Nanobody design against a clover cytochrome P450

The target was a Trifolium sequence annotated as a cytochrome P450, possibly one domain of it: MKILSWNIRGLGGLEKRKAVSRLVGDKHPFILCLQETKMQVCDASLCSAIWGCSSYDFSYLSSVGASGGLLTIWDSSEVEVWASTSREHVLWCHGRFIKSGEHFYLANVYAPCDLCAK

The starting binder was a 119-residue nanobody: QVQLQESGGGLVQAGGSLRLSCAASGITIRGNALAWYRQTPGKQRERIAIIKIGGNTEYVDSVKGRFTISRDDAKNTMYLQMNSLIPEDTAVYYCNLGFPEGGERYNFWGRGTQVTVSS

This is the structural model for those sequences.
Amino acid sequence: MKILSWNIRGLGGLEKRKAVSRLVGDKHPFILCLQETKMQVCDASLCSAIWGCSSYDFSYLSSVGASGGLLTIWDSSEVEVWASTSREHVLWCHGRFIKSGEHFYLANVYAPCDLCAK
Amino acid sequence: QVQLQESGGGLVQAGGSLRLSCAASGITIRGNALAWYRQTPGKQRERIAIIKIGGNTEYVDSVKGRFTISRDDAKNTMYLQMNSLIPEDTAVYYCNLGFPEGGERYNFWGRGTQVTVSS
Repeated sequence: MKILSWNIRGLGGLEKRKAVSRLVGDKHPFILCLQETKMQVCDASLCSAIWGCSSYDFSYLSSVGASGGLLTIWDSSEVEVWASTSREHVLWCHGRFIKSGEHFYLANVYAPCDLCAK
Repeated sequence: QVQLQESGGGLVQAGGSLRLSCAASGITIRGNALAWYRQTPGKQRERIAIIKIGGNTEYVDSVKGRFTISRDDAKNTMYLQMNSLIPEDTAVYYCNLGFPEGGERYNFWGRGTQVTVSS
């Protein structure tokens, strides 16, 4: 099981999206946390472009202008997220790992967090 | 206190349409998966449509192209537009917020609304 975190510093450009897509294909993470997306909206088109054709779901926190933005994407065949909420500069996901049944809370934050560090 | 309240059910002739509504109170629908289930007597409750947390929708094959699930976060309400109804769609329809495995904190149900499709 892999949880990856990356301060991407902009996800609007093709080169950054390709880089994230390569990381997903190479590491096959259960959960990917991206920071500083600089995206007001993250939609299915963006997420499909970086996650590929495997099963996924996602939650995001909009940037304010060109500042901030968080995106959390997960493999929906391995992880079941029950709720995703944001407070200040944190995007929370609460759920379970499907195979083990273990419950988890995960924070995606602008600063590095121990749960998302590699 | 969390409540989900369905409305819009009733009797309709085959080929007709209905729009089901599910108003939530005591919890916001934003940040949760939203689903419609249906149940006929003697069968298990079946999930027929879902809006995932990220907004992607999925449907069972028997309703694809005929039913549309949607949400209005400002009204804290989800909907099911049901078109081209057939007698096999007759069931009690339930709205669901969350996931069944999420337990009492992450899984909430409406009381159900009857939809009856006459031939």

Residues are numbered sequentially along each chain, without an antibody numbering scheme. All structures and outcomes here were computed, and none was confirmed by experiment.

The site lay mainly on two target strands, Tyr56 to Ser59 and Glu80 to Ser84. In the binder's CDR1 loop, Gly31 made a backbone hydrogen bond with target Ser84. In CDR2, Lys52, Ile53 and Gly54 bonded to the first strand, and Ile53 also packed against target Trp74, Val81 and Ala83. In CDR3, Phe99 and Tyr106 both lay against target Trp82. Each round altered the parent sequence, meaning the best design up to that point.

Round 1. With Ile29 to Phe, Gly98 to Pro and Phe99 to Gly, the binder was predicted to rank above the parent sequence. Position 29 had no lasting target contact either way. Phe99 had covered target Glu80, Val81 and Trp82, whereas Gly99 and Pro98 only grazed Trp82. Binder Tyr106 lost its hydrogen bonds and its packing on that tryptophan, but new hydrogen bonds joined binder Ala33 to target Trp82 (backbone to backbone), binder Lys52 to target Ser76, and binder Asn56 to the backbone of target Tyr56. Removing the ring at 99 may have let the backbones meet, although no replacement could be credited individually. All three were carried forward.

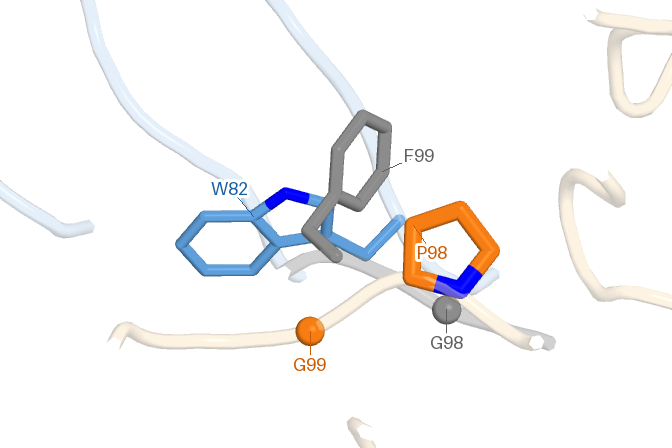
Phe99 to Gly and Gly98 to Pro near target Trp82, with the old binder laid onto the new pose; in close-ups, old side chains are gray, new ones orange and target residues blue. Throughout, dashed lines are the polar contacts of just the one model drawn; the text goes by what most predictions agree on, which may be fewer bonds.

Round 2. If Lys52 to Thr, Ile53 to His and Pro100 to Tyr went ahead, the parent sequence was expected to remain by far the better binder. The variant had no reliable pose. Lys52 had contacted target Asp57 and Ser76, Pro100 had rested on target Trp82 and His103, and Ile53 had occupied the largely nonpolar patch around target Trp74. A polar histidine plausibly suited that patch poorly, but the three effects could not be separated.

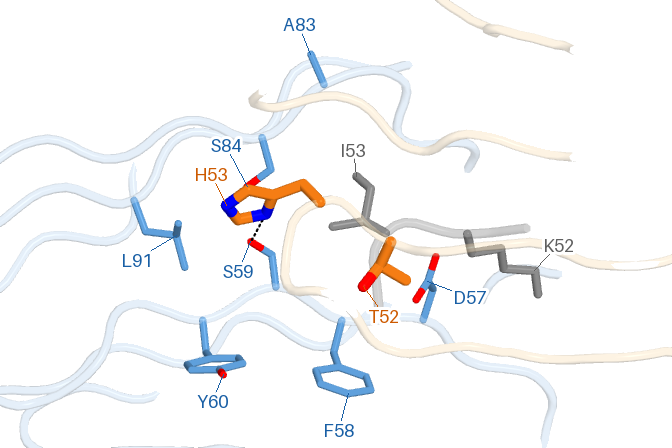
Ile53 to His and Lys52 to Thr, with target Asp57, Phe58, Ala83 and Ser84.

Round 3. The variant with Gly55 to Ser and Tyr106 to Trp gave a large predicted loss of affinity. Binder position 55 still brushed target Asp57, and position 106 still packed on target His94. These contacts did not explain the loss.

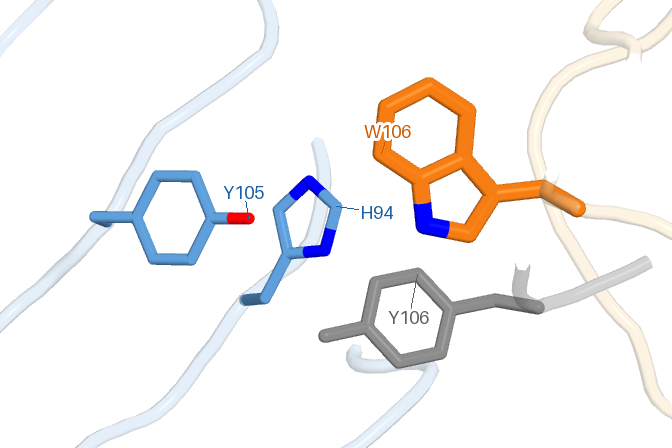
Tyr106 to Trp, with target His94 and Tyr105.

Round 4. Judged against the parent sequence, the Gly99 to Arg variant had a much looser modelled hold on the target. A glancing contact with target Trp82 became an equally faint one with Ala83. Since this replacement stood alone, the cost belonged to position 99. The loop may have needed glycine's flexibility or small size, and arginine made no substantial contact in return.

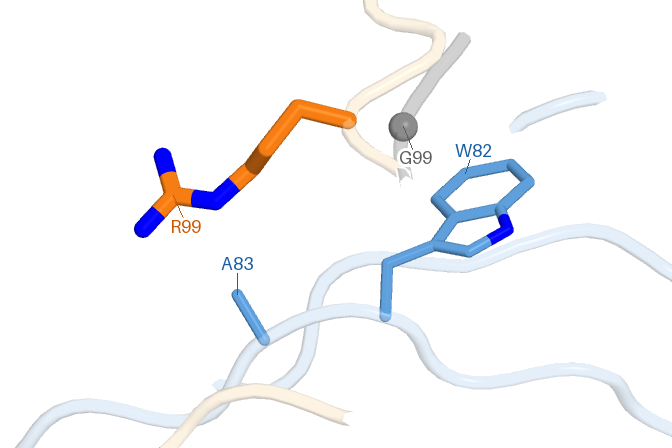
Gly99 to Arg, with target Trp82 and Ala83.

Round 5. Gly54 to Pro with Tyr106 to Phe was predicted to leave a far poorer binder, and the complex could not be modelled with confidence. The Gly54 backbone had bonded to target Asp57 and Phe58. Proline has no amide hydrogen to donate and restricts the backbone, making it a likely culprit, though a cost from the change at 106, beside target His94, was not excluded.

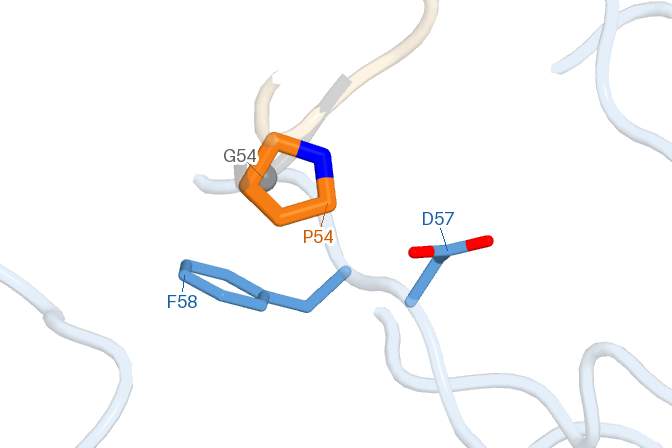
Gly54 to Pro, with target Asp57 and Phe58.

Round 6. The variant carrying Lys52 to Thr and Gly54 to Asn was computed to bind less strongly than the parent sequence. Both new side chains hydrogen-bonded to target Asp57, and Asn54 also bonded to the backbone of target Phe58. However, the original backbone bonds at 54 and the contact with target Ser76 disappeared. Binder Ile53 lost its own backbone bond and its packing on target Trp74 and Val81. The new side-chain bonds apparently could not make up for a displaced CDR2.

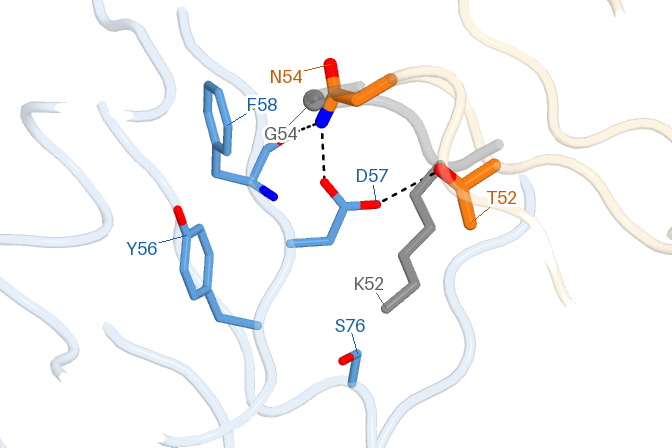
Lys52 to Thr and Gly54 to Asn, with target Tyr56, Asp57, Phe58 and Ser76.

Round 7. With Ile53 to Leu, Asn56 to Leu and Pro98 to Lys, the binder likely ranked below the parent sequence. Leu53 kept most of isoleucine's contacts but missed target Ser84, and Lys98 packed on target Trp82. Binder Leu56 lay against target Tyr56 but, lacking a polar side chain, could not keep asparagine's hydrogen bond. That exchange may have contributed to the decline.

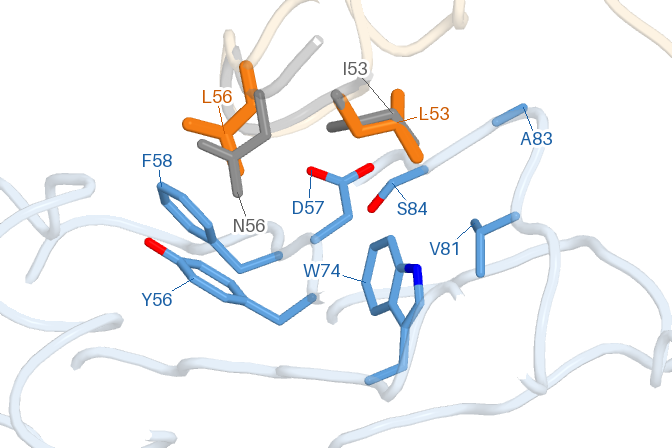
Ile53 to Leu and Asn56 to Leu, with target Tyr56, Trp74, Val81 and Ser84.

Round 8. Had Ala33 to Ser, Pro98 to Met and Pro100 to His been adopted, predicted binding would have fallen far short of the parent sequence. No dependable pose emerged. All three original residues had touched target Trp82, Ala33 through its backbone. Removing two prolines may have loosened CDR3, but the serine could also have been responsible.

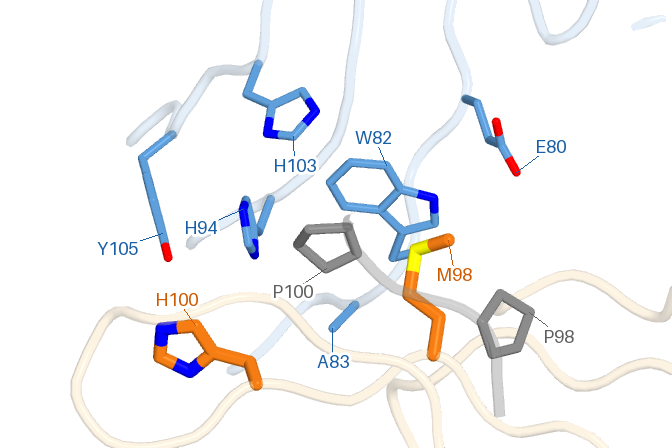
Pro100 to His and Pro98 to Met, laid onto the earlier pose, with target Trp82, His94 and His103.

Round 9. The Gly31 to Leu variant showed a large drop in predicted affinity. This single replacement left the binder without a credible placement. Gly31 had bonded backbone to backbone with target Ser84, and that close approach probably required either the absence of a side chain or a conformation that favors glycine.

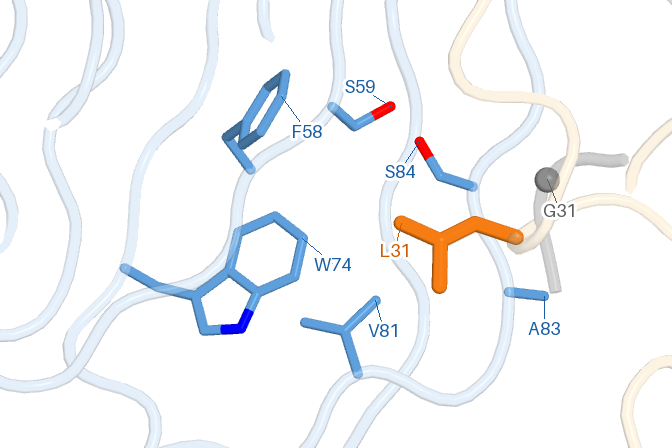
Gly31 to Leu, with target Trp74, Val81, Ala83 and Ser84.

Round 10. For Ala33 to Trp with Gly99 to Trp, the computed grip on the target was much weaker than that of the parent sequence. The pose became uncertain. Two small residues next to target Trp82 had been given the largest side chain, so crowding was a reasonable inference, consistent with the result for Arg99.

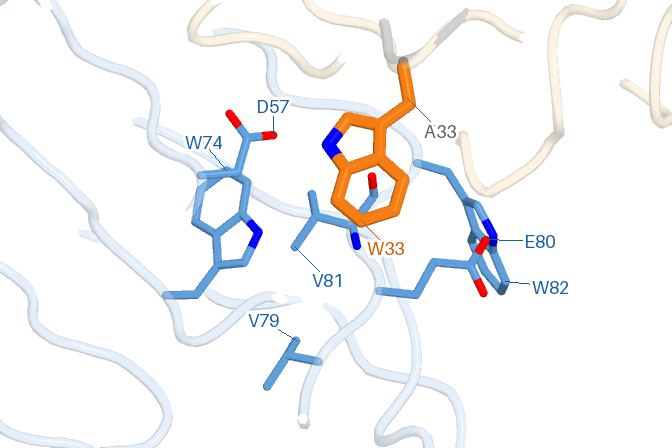
Ala33 to Trp, laid onto the earlier pose, with target Asp57, Trp74, Val81 and Trp82.

Round 11. Ala33 to Ser, Asn56 to Gln and Glu101 to Asp were together predicted to make a much poorer binder, with no trustworthy pose. Binder Ala33 and Asn56 had bonded to the backbones of target Trp82 and Tyr56, while Glu101 had only skimmed target Arg96. Even conservative replacements can disturb hydrogen-bond geometry. Ser33 had now appeared in two large losses, though never alone.

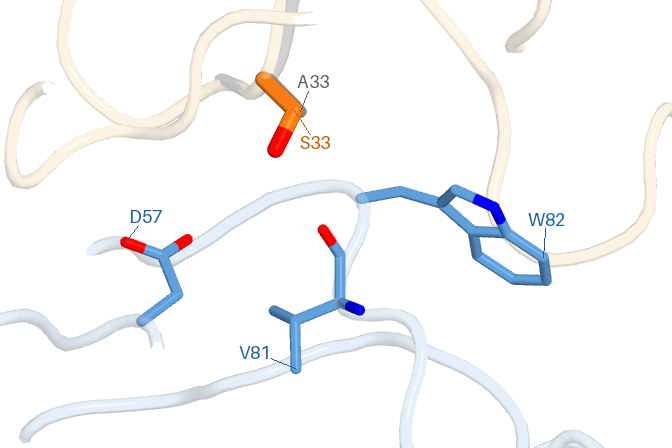
Ala33 to Ser, laid onto the earlier pose, with target Asp57, Val81 and Trp82.

Round 12. The Asn32 to Lys variant was modelled as binding more strongly than the parent sequence. Asparagine had made only marginal contact with target Trp82 and Ala83, whereas lysine packed on Ala83. The gain may have come from lysine's hydrocarbon stem meeting the alanine methyl group. Lys32 was carried forward.

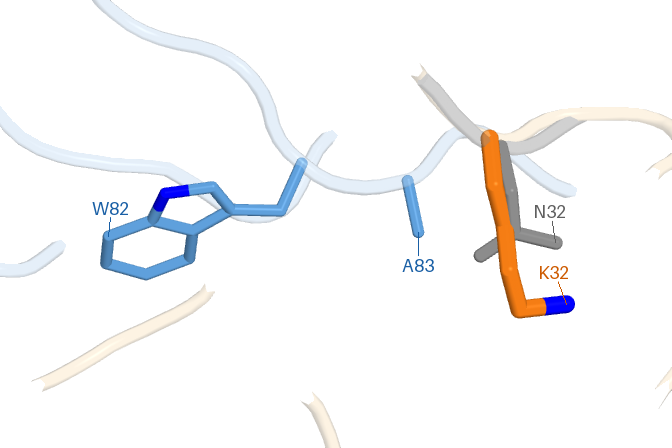
Asn32 to Lys, with target Trp82 and Ala83.

Round 13. With Lys32 to Asn and Tyr106 to Arg, the binder was predicted to rank above the parent sequence. Position 32 returned to its light contacts. In the parent, Tyr106 had packed on target Trp82, Ala83 and His94 and hydrogen-bonded to His94, yet Arg106 made no consistent target contact. Some packing by binder Lys52 and Pro100 also vanished, so the contacts did not account for the gain. The variant differed from the round 1 design only by Arg106, which isolated that replacement as beneficial. It became the parent sequence.

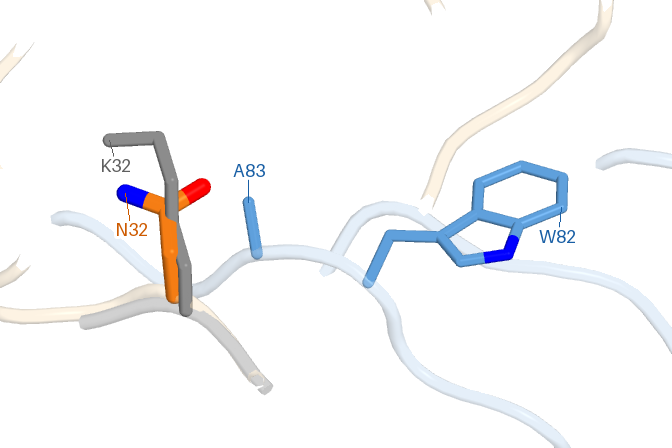
Lys32 to Asn, with target Trp82 and Ala83.

Round 14. If Gly54 to Ala went ahead, the parent sequence was expected to stay the better binder. Alanine kept the backbone bond to target Asp57 but exchanged the one with target Phe58 for packing. A new salt bridge between binder Arg47 and target Glu80 did not offset the loss. Like the proline and asparagine variants, this suggested that pairing with the strand depended on glycine.

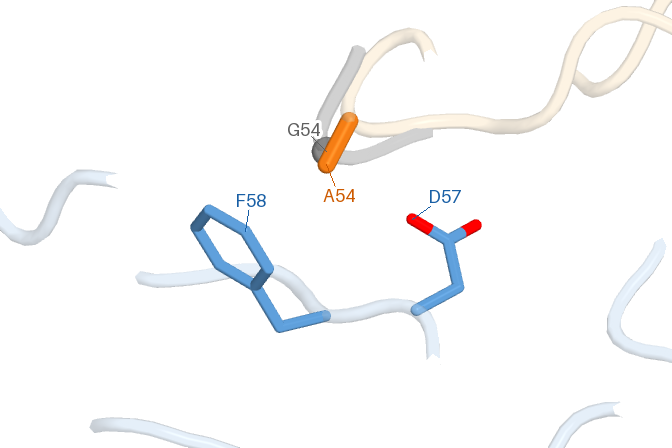
Gly54 to Ala, with target Asp57 and Phe58.

Round 15. The variant with Lys52 to Ala and Pro98 to Tyr gave a steep predicted loss of affinity and could not be placed reliably. Lys52 had lain along target Asp57 and bonded to target Ser76 and the Tyr56 backbone, none of which a methyl group could readily reproduce. Pro98 had only grazed target Glu80 and Trp82, and its share of the loss was unknown.

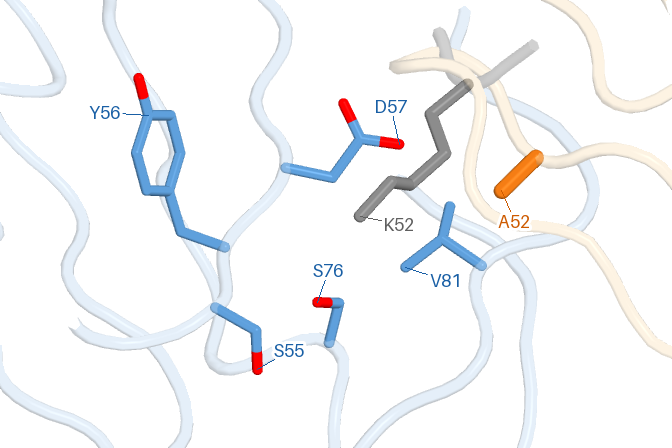
Lys52 to Ala, with target Tyr56, Asp57 and Ser76.

Round 16. Judged against the parent sequence, the variant with Ile53 to Ser, Pro100 to Phe and Asn107 to Asp had a far looser predicted hold. Its pose was unresolved. Ile53 had packed on target Ser59, Trp74, Val81, Ala83 and Ser84, a surface that a small polar serine would probably leave exposed. Pro100 had rested on target Trp82 and His94 and may also have mattered, while Asn107 had no stable contact.

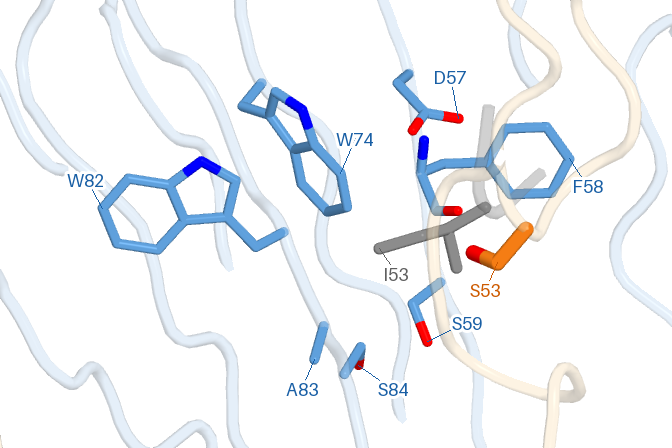
Ile53 to Ser, laid onto the earlier pose, with target Ser59, Trp74, Ala83 and Ser84.

Round 17. Ala33 to Leu with Pro98 to Tyr was predicted to leave a poorer binder than the parent sequence. Both new side chains packed on target Trp82, and Leu33 kept the backbone bond. Binder Arg47 gained a salt bridge with target Glu80, and binder Arg105 engaged target His94. However, binder Pro100 lost its packing on target Trp82 and His94, suggesting that the added bulk had shifted CDR3.

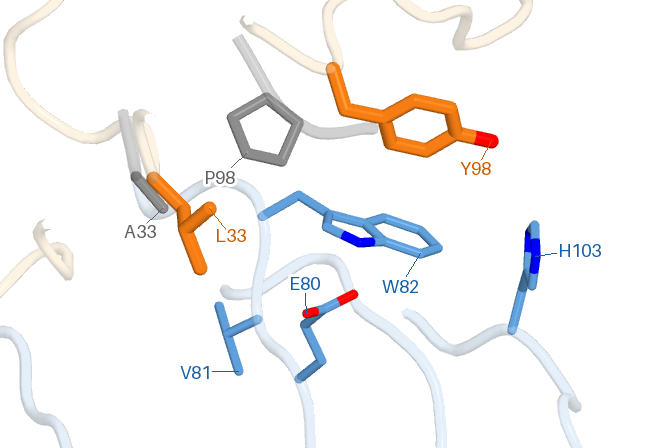
Ala33 to Leu and Pro98 to Tyr, with target Glu80, Val81, Trp82 and His103.

The best design came from round 13 and carried Ile29 to Phe, Gly98 to Pro, Phe99 to Gly and Tyr106 to Arg. It had a confidently modelled interface and was predicted to bind far better than the start.

Its sequence was: QVQLQESGGGLVQAGGSLRLSCAASGITFRGNALAWYRQTPGKQRERIAIIKIGGNTEYVDSVKGRFTISRDDAKNTMYLQMNSLIPEDTAVYYCNLPGPEGGERRNFWGRGTQVTVSS

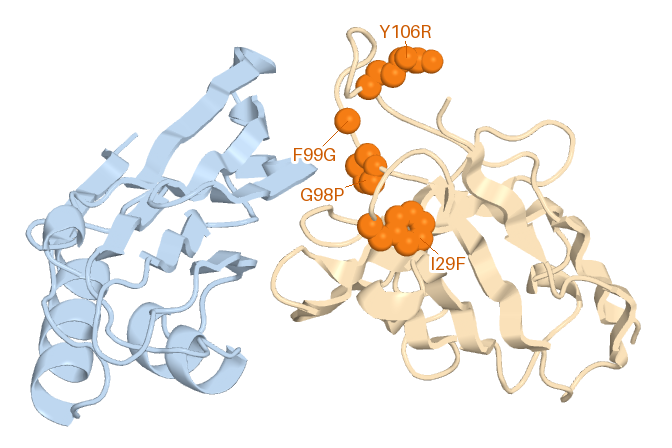
The final complex, with the target pale blue, the binder pale orange and side chains that differ from the start as orange spheres.

The predictions favored a binder whose backbone paired closely with both target strands. Binder Gly31 and Ala33 bonded to target Ser84 and Trp82, while binder Ile53 and Gly54 bonded to target Asp57 and Phe58. Glycine was preferred at binder positions 31, 54 and 99, each tested by a single replacement.

Other preferences rested on combined replacements and were less certain. In the binder, they were a small alanine at 33, a long polar lysine at 52 reaching target Ser76, a hydrophobic isoleucine at 53 against target Trp74, Val81 and Ala83, an asparagine at 56 bonding to the backbone of target Tyr56, and prolines at 98 and 100 beside target Trp82. Arginine was favored over tyrosine at 106 despite having no steady contact. The changes to avoid were side chains at the three key glycines, polar residues at 53, shortening Lys52, and added bulk around target Trp82, even where these offered new contacts.